# Reshaping a nanobody against phosphoribosylglycinamide formyltransferase 1

The starting design was a 123-residue nanobody (VHH) set against phosphoribosylglycinamide formyltransferase 1 from Bacteria candidate phyla. All structures were computer-generated, and effects on binding were predicted from them rather than measured.

Target sequence: MRVVVLFSGGASALKYLLGHDANLHVKYQFVGAFTDAKQVSGIELARQAGISVEVLDYREFVRERRAKFSDPLVRREYFAKAAERIAKWQPDILMHSGFMLIITEPVLSAYKNRILNVHPADLTITDESGRRKYTGMDAVSKAIQAGEKYTRSTIHLVAEEVDGGPIVVLSEPLAVETGVDPKAHQEKMKWVCDGPAYQKALELMADGRVWLDTKTGQVEIR

Starting nanobody: QVQLVESGGGLVQAGGSLRLSCAASGFTFDIIQMGWYRQAPGKEREFVAAIIWEIDFPYYADSVKGRFTISRDNAKNTVYLQMNSLKPEDTAVYYCAVEGRSKGLVPSSYYYWGQGTQVTVSS

The predicted pose of the binder on its target:
């Protein structure tokens, strides 16, 4: 199984898998790494692991076009170039390891139902309307402030709606200590929740056990 | 069995044009994307152009952008590459490729390759 990792920073999930996943080089391999940021520690991490790296700095890309960061036409052009850079590796899976840009076309459709993200919340917890309660930024702080005794990380497929795609894996829980700093708790979740959840998700996918039910739009583990 | 039938290659002078076609048949998968790669002697295979099938979205390598146009006929499962303003550095074997997806399984992607068609651009 051919995996391309995407990151905007230190790529903590990549670091975990390189150090802990016995399935690496047996069931799957990292065939490339793509980043939207130059001069981030994830680049050297990937290179030291022998992973080919493509750098396409998004801030420079936008500046060269004298556009706003969120300009939808510039973002579409950026992801067309990203699709070209990624296509040479012929990946089965795109894996987000702290990738902070919202994916657009053509990447969304080219890798439909095979883009993974880890979110530092239990996406199975819903509000009164049945919507996912802990989406978006600051999800760890929100869960702690809401009185959750445990937090989990969720591996999900990326869709157009942020944090809205099908759930693949829910991590083991991490207990919330009384008075804990949310930032320190989230840092611990990277190693206790995110990494192990990705390891499980990649194993299930490599074993052909992940199936998307087109009627419900939900993942089934078979 | 999956078949990719390529046509339209040949010898052309610099500044000239060629049109490649590739028809895909014998498959049960959904097409994710279909396009062209090329390989010059002693070089690695490189991406040229592709269409994301579901949204009819073409994208190109920088080296061919503005000179090459990829298009499709959805009813015939066929992709075309119109190559204009050809240069000697475009000389290569051009491979049609299709990436398919089986229903249900995640991930499920398969790459299928044509036999290639020679494009030679003389100076």

Numbering is sequential along each chain, not an antibody scheme. The nanobody's CDR2 lay against target helices around Ala83, Glu84 and Pro106 to Ala110. Its CDR3 ran past target Asp92 and Arg114 to a strand, where binder Gly104 and Val106 formed backbone hydrogen bonds with target Leu212 and Val210, respectively.

Each mutant was built on and compared with the baseline, the best design so far.

## CDR2 and the CDR3 tip

The substitution p.Tyr59Asp was predicted to be strongly deleterious. Tyr59 had rested on target Ala83 and Glu84, whereas the mutant could not be placed reliably. Aspartate probably both removed a broad contact surface and brought negative charge near that glutamate.

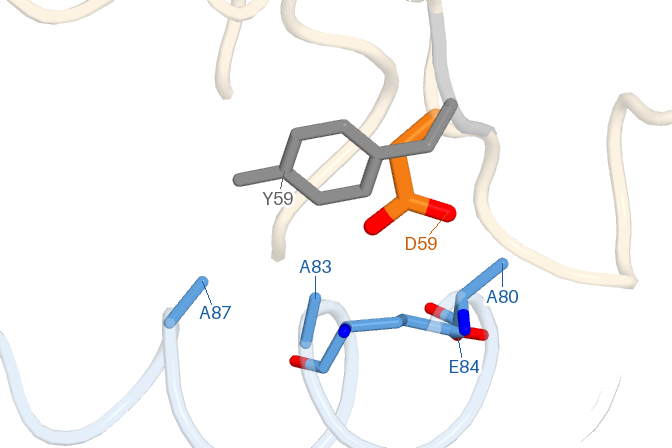
The p.Tyr59Asp site, overlaid on the baseline pose, near target Ala83 and Glu84, with the old side chain gray, the new one orange and target residues blue. Only one of the repeated predictions is pictured each time, with dashes for its possible hydrogen bonds; the text counts only contacts that most of the models share.

With p.Ile55Tyr/p.Leu105Arg, the modelled interface deteriorated sharply. Arg105 kept leucine's contacts with target Gly208 and Trp211, while Tyr55 retained target Ser109 but lost Glu105. The salt bridge from binder Glu54 to target Lys112 vanished, as did the hydrogen bond from binder Ser109 to target Asp92. Neither substitution could be blamed individually.

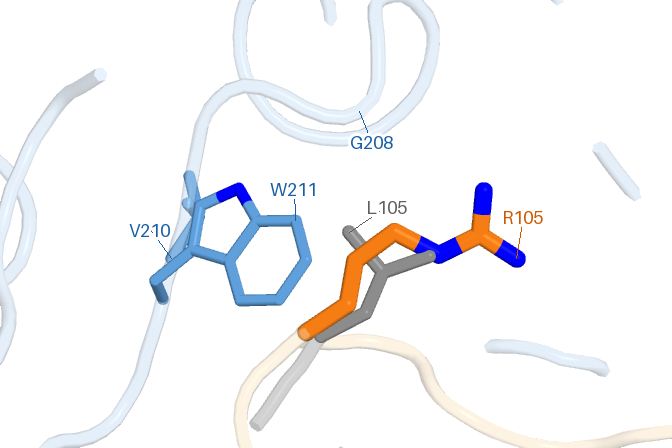
The p.Leu105Arg site beside target Gly208, Val210 and Trp211.

The mutant p.Val106Trp was predicted to diminish binding greatly. Valine had nestled among target Leu157, Val210 and Leu212; with tryptophan, no dependable arrangement emerged. The indole was probably too large for this hydrophobic site.

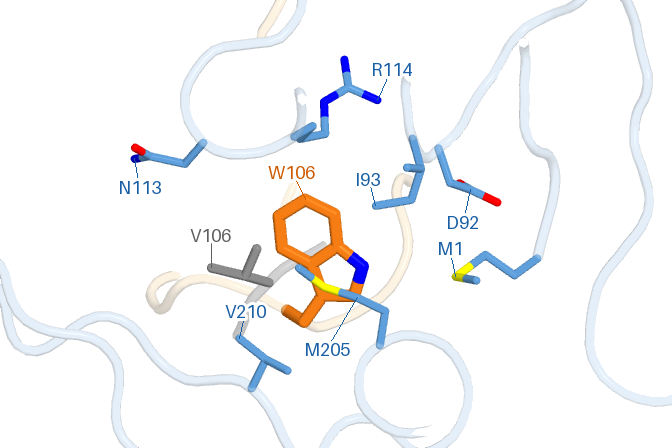
The p.Val106Trp site with target Ile93, Asn113, Met205 and Val210.

For p.Phe57Glu/p.Val106Phe, the prediction was also strongly deleterious. Glu57 traded contact with target Pro106 for a salt bridge to target Arg76, but sat near the like-charged target Glu105. Phe106 kept valine's hydrophobic partners and reached target Asn113, yet the backbone bonds to the target strand disappeared. The ring may have pried the loop away, although both substitutions could have contributed.

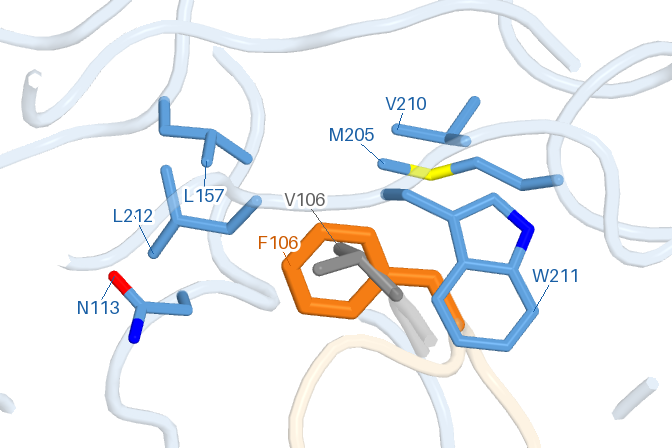
The p.Val106Phe site among target Asn113, Leu157, Val210 and Leu212.

## CDR3 around target Asp92

The pair p.Glu99Arg/p.Pro107Gly was predicted to boost binding and became the baseline. Glu99 had paired with target Arg114. Arg99 instead formed a salt bridge with target Asp92 and a hydrogen bond to the backbone of target Pro91, despite the positive Arg114 nearby. Gly107 only grazed target Met1, Asp92, Ile93 and Met205, where proline had sat snugly.

The nanobody also resettled: its Tyr37 bonded to target Gln90, its Ile55 reached target Ala110 and its Phe57 reached target Ala83, while some earlier helix contacts lapsed. New polar bonds and a more flexible loop may both have helped.

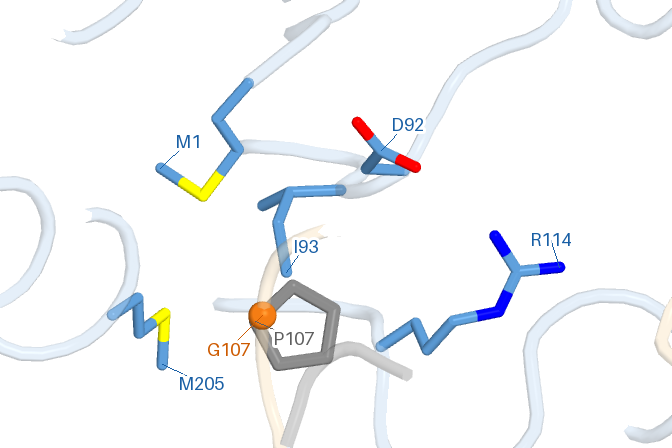
The p.Pro107Gly site near target Met1, Asp92, Ile93 and Met205.

The modelled effect of p.Ser108Val/p.Tyr111His was neutral, so it was not kept. Val108 leaned on target Met1 and Ala206, which serine had merely brushed, while His111 lost tyrosine's hydrogen bond to target Gln90. Binder Tyr37 lost its bond to Gln90 too, but binder Tyr59 gained one to the backbone of target Ala87. Gains and losses may have cancelled.

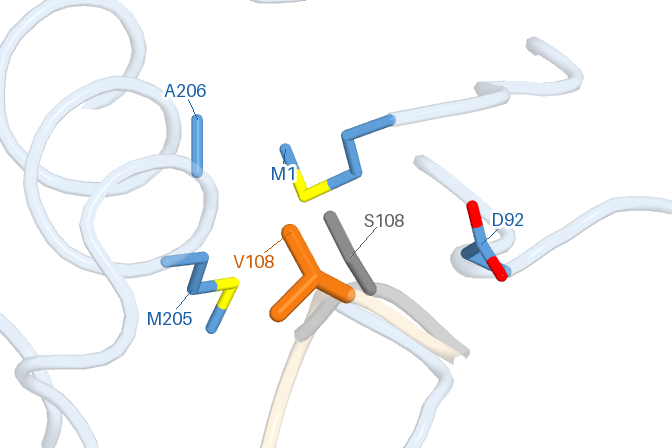
The p.Ser108Val site near target Met1, Asp92, Met205 and Ala206.

The interface deteriorated markedly in the model of p.Ser108Asp/p.Ser109Phe. Asp108 found no lasting partner. Phe109 lay against target Asp92, Ile93 and Arg114 but lacked serine's hydrogen bonds to Asp92, and the nanobody moved. Covering a carboxylate with a nonpolar ring while adding an acid nearby was plausibly costly.

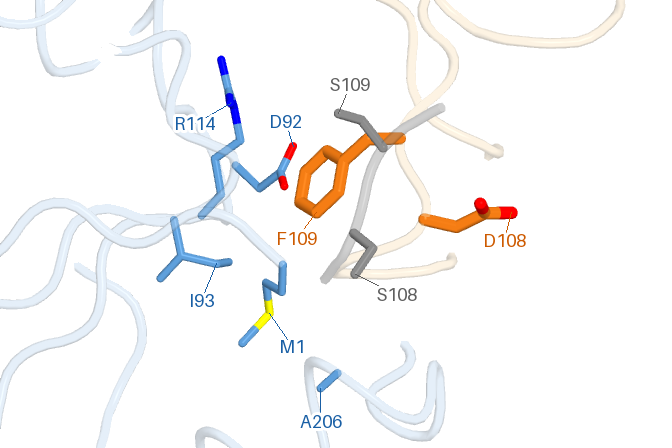
The p.Ser108Asp/p.Ser109Phe sites with target Met1, Asp92, Ile93 and Arg114.

## CDR3 along the target strand

The mutant p.Ser102Gly/p.Gly104Pro was expected to diminish binding severely. Gly102 gave up serine's contact with target Trp211. Pro104 touched target Gly208 and Trp211, but the backbone bond to target Leu212 was lost and the nanobody repositioned. Proline lacks an amide hydrogen and restricts the backbone, which may have prevented the pairing.

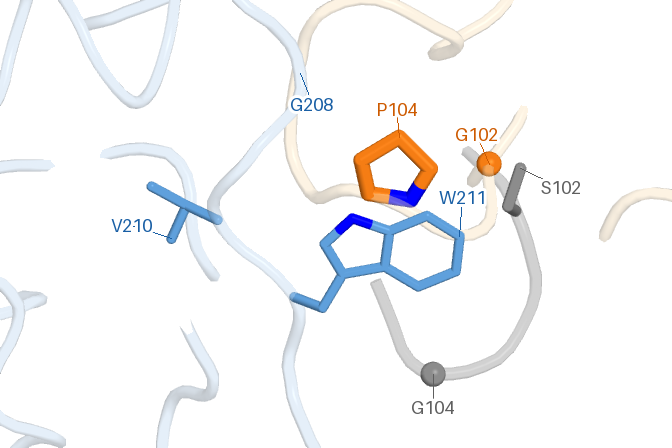
The p.Ser102Gly/p.Gly104Pro sites, with the baseline overlaid on the new pose, beside target Gly208, Val210 and Trp211.

A large predicted deterioration also followed p.Gly104Lys/p.Ser108Val. Lys104 preserved the bond to target Leu212 and added contact with Trp211, while Val108 made no consistent contact. The nanobody slid, undoing the recent gains of its Tyr37, Ile55 and Phe57. Because Val108 had appeared in a neutral mutant, lysine was the likelier cause, perhaps by disfavoring a loop shape open to glycine.

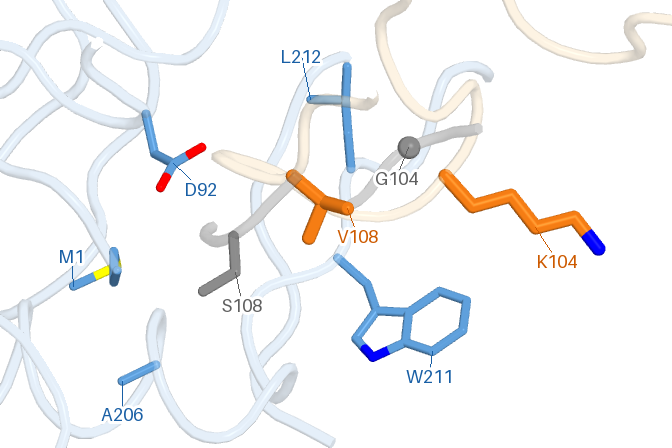
The p.Gly104Lys/p.Ser108Val sites with target Met1, Ala206, Trp211 and Leu212.

On its own, p.Val106Ser was predicted to be highly deleterious. Serine stayed near target Met205 and Val210 and met Gly208, but lost Leu157 and the backbone bond to Val210, and the binding orientation changed. With larger residues also having fared poorly, this site appeared to suit a compact hydrophobic group.

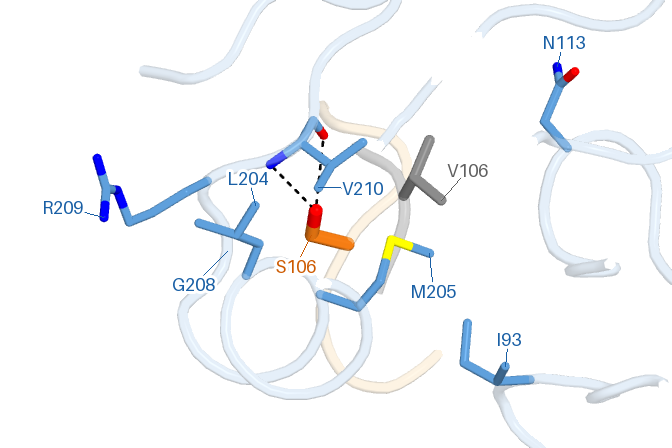
The p.Val106Ser site near target Met205, Gly208 and Val210.

The substitution p.Ser108Gly was predicted to diminish binding. Only faint contacts with target Met1, Asp92, Met205 and Ala206 disappeared, which hardly explains the result. A second glycine beside Gly107 may have left the loop too mobile.

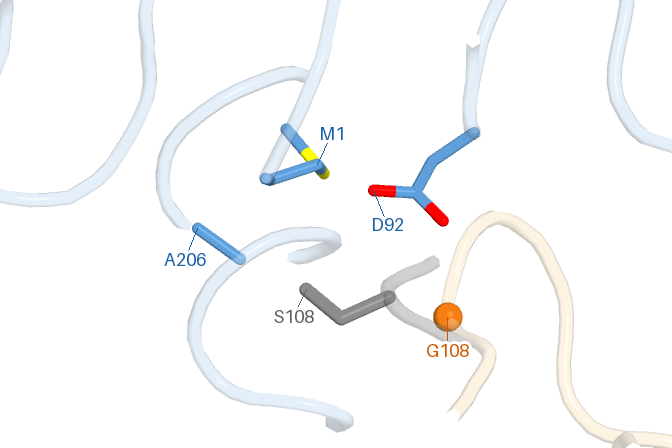
The p.Ser108Gly site near target Met1, Asp92 and Ala206.

With p.Leu105Ile, the modelled interface deteriorated. Isoleucine held on to target Trp211 but not Gly208, and binder Ser102 lost touch with Trp211. Branching next to the backbone may have fitted this surface less well.

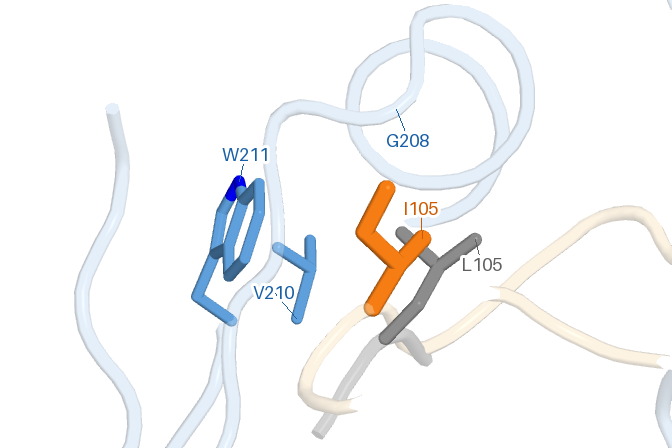
The p.Leu105Ile site beside target Gly208, Val210 and Trp211.

## The target's Gln90 loop and its surroundings

The combination p.Arg99Asp/p.Ser102Asn was deleterious in the prediction. Asp99 paired with target Arg114, as the original glutamate had, surrendering arginine's bonds to target Pro91 and Asp92. Asn102 lost target Trp211, and the nanobody changed position. This hinted that engaging Asp92 mattered more than pairing with Arg114, though position 99 was not changed alone.

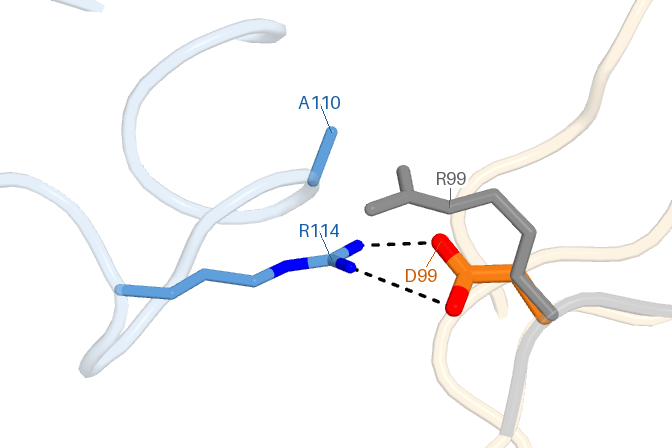
The p.Arg99Asp site, with the baseline overlaid on the new pose, near target Ala110 and Arg114.

In CDR1, p.Gln33Asp was predicted to be beneficial and was carried into the baseline. Glutamine had hydrogen-bonded to target Gln90, which the shorter aspartate scarcely reached. Binder Tyr59, however, now settled against target Lys88 and Gln90. The benefit may have been indirect, with a smaller residue making room for that tyrosine.

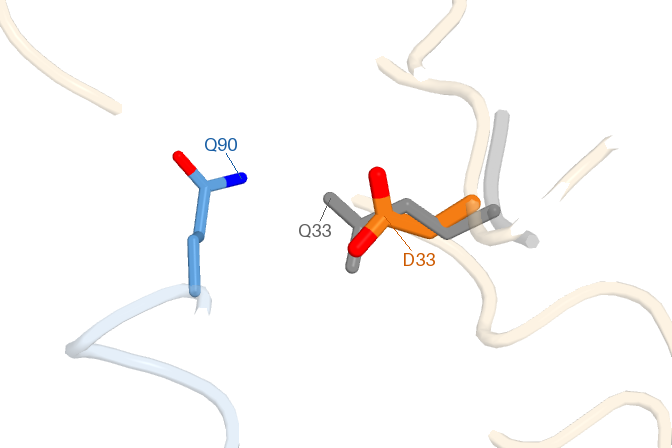
The p.Gln33Asp site beside target Gln90.

The mutant p.Gly107Trp was expected to diminish binding. Tryptophan covered target Met1, Asp92, Ile93, Met205 and Ala206 and hydrogen-bonded to Asp92, far exceeding glycine's light touch. Yet binder Arg101 left target Arg114, binder Ser102 left target Trp211, and binder Ser109 lost its backbone bond to target Asp92. The bulk seemingly disturbed the rest of the loop.

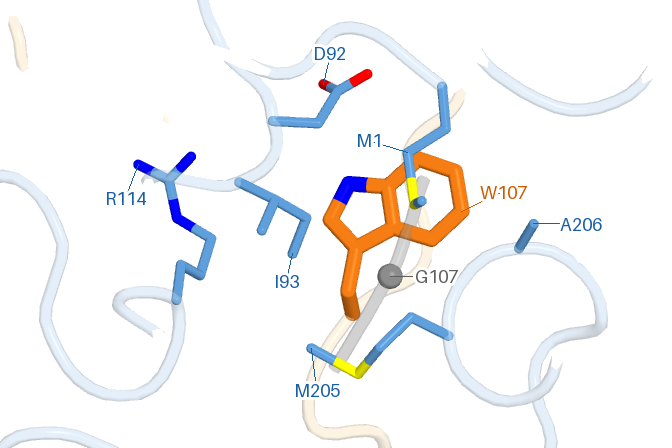
The p.Gly107Trp site among target Met1, Asp92, Ile93, Met205 and Ala206.

## Contacts with the target's strand and helices

Tested alone, p.Leu105Arg was predicted to be neutral and was not adopted. Arginine contacted target Gly208 and Trp211 just as leucine had, presumably through its aliphatic stem. This cast suspicion on Tyr55 in the earlier pair, although the baseline had since changed.

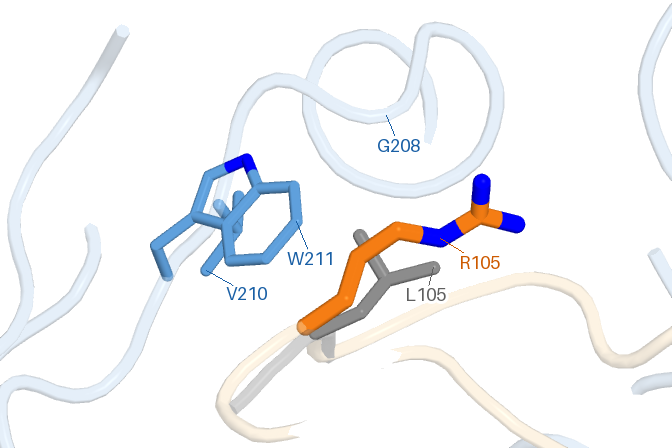
The p.Leu105Arg site next to target Gly208, Val210 and Trp211.

For p.Ile55Thr/p.Ser109Thr, the modelled interface deteriorated substantially. Thr55 lost target Ala110 and only skimmed target Ser109. Binder Thr109 kept its side-chain bond to target Asp92 but not the backbone one, and binder Tyr59 withdrew from target Lys88 and Gln90. Reduced hydrophobic cover and an added methyl near Asp92 could each have contributed.

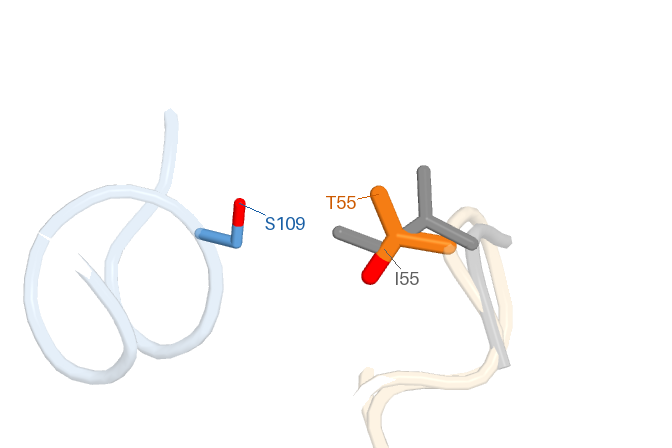
The p.Ile55Thr site, with the baseline overlaid on the new pose, beside target Ser109.

## What the target favors

The best design was p.Gln33Asp/p.Glu99Arg/p.Pro107Gly, predicted to bind far better than the starting nanobody through a confidently modelled interface.

Final nanobody: QVQLVESGGGLVQAGGSLRLSCAASGFTFDIIDMGWYRQAPGKEREFVAAIIWEIDFPYYADSVKGRFTISRDNAKNTVYLQMNSLKPEDTAVYYCAVRGRSKGLVGSSYYYWGQGTQVTVSS

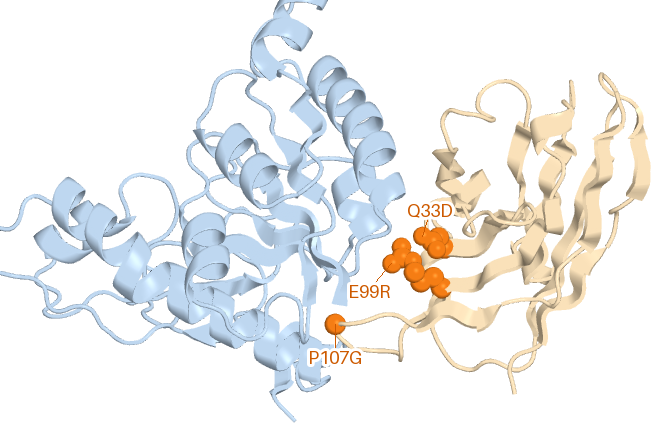
The whole final complex, with the target pale blue, the nanobody pale orange and side chains that differ from the start as orange spheres.

Along the target strand, the predictions favored backbone pairing through binder Gly104 and a compact, hydrophobic Val106, with leucine or arginine at 105 and serine at 102 against target Trp211. Around target Asp92, they favored binder Arg99 together with Gly107, and serine at 109 for hydrogen bonding.

On the target helices, the favored design kept binder Ile55 and the aromatic Phe57 and Tyr59, while its Asp62 and Lys65 paired with target Lys88 and Glu84, respectively. Binder Tyr37, Tyr59 and Tyr111 hydrogen-bonded to target Gln90, with the short Asp33 alongside.

The predictions disfavored aspartate at binder position 59, tryptophan or serine at 106, isoleucine at 105, tryptophan at 107 and glycine at 108. Mutants replacing binder Ile55, Gly104 or Ser109 also fared poorly, though always with a second substitution. Extra local contact tended not to pay when it cost the hydrogen bonds anchoring CDR3.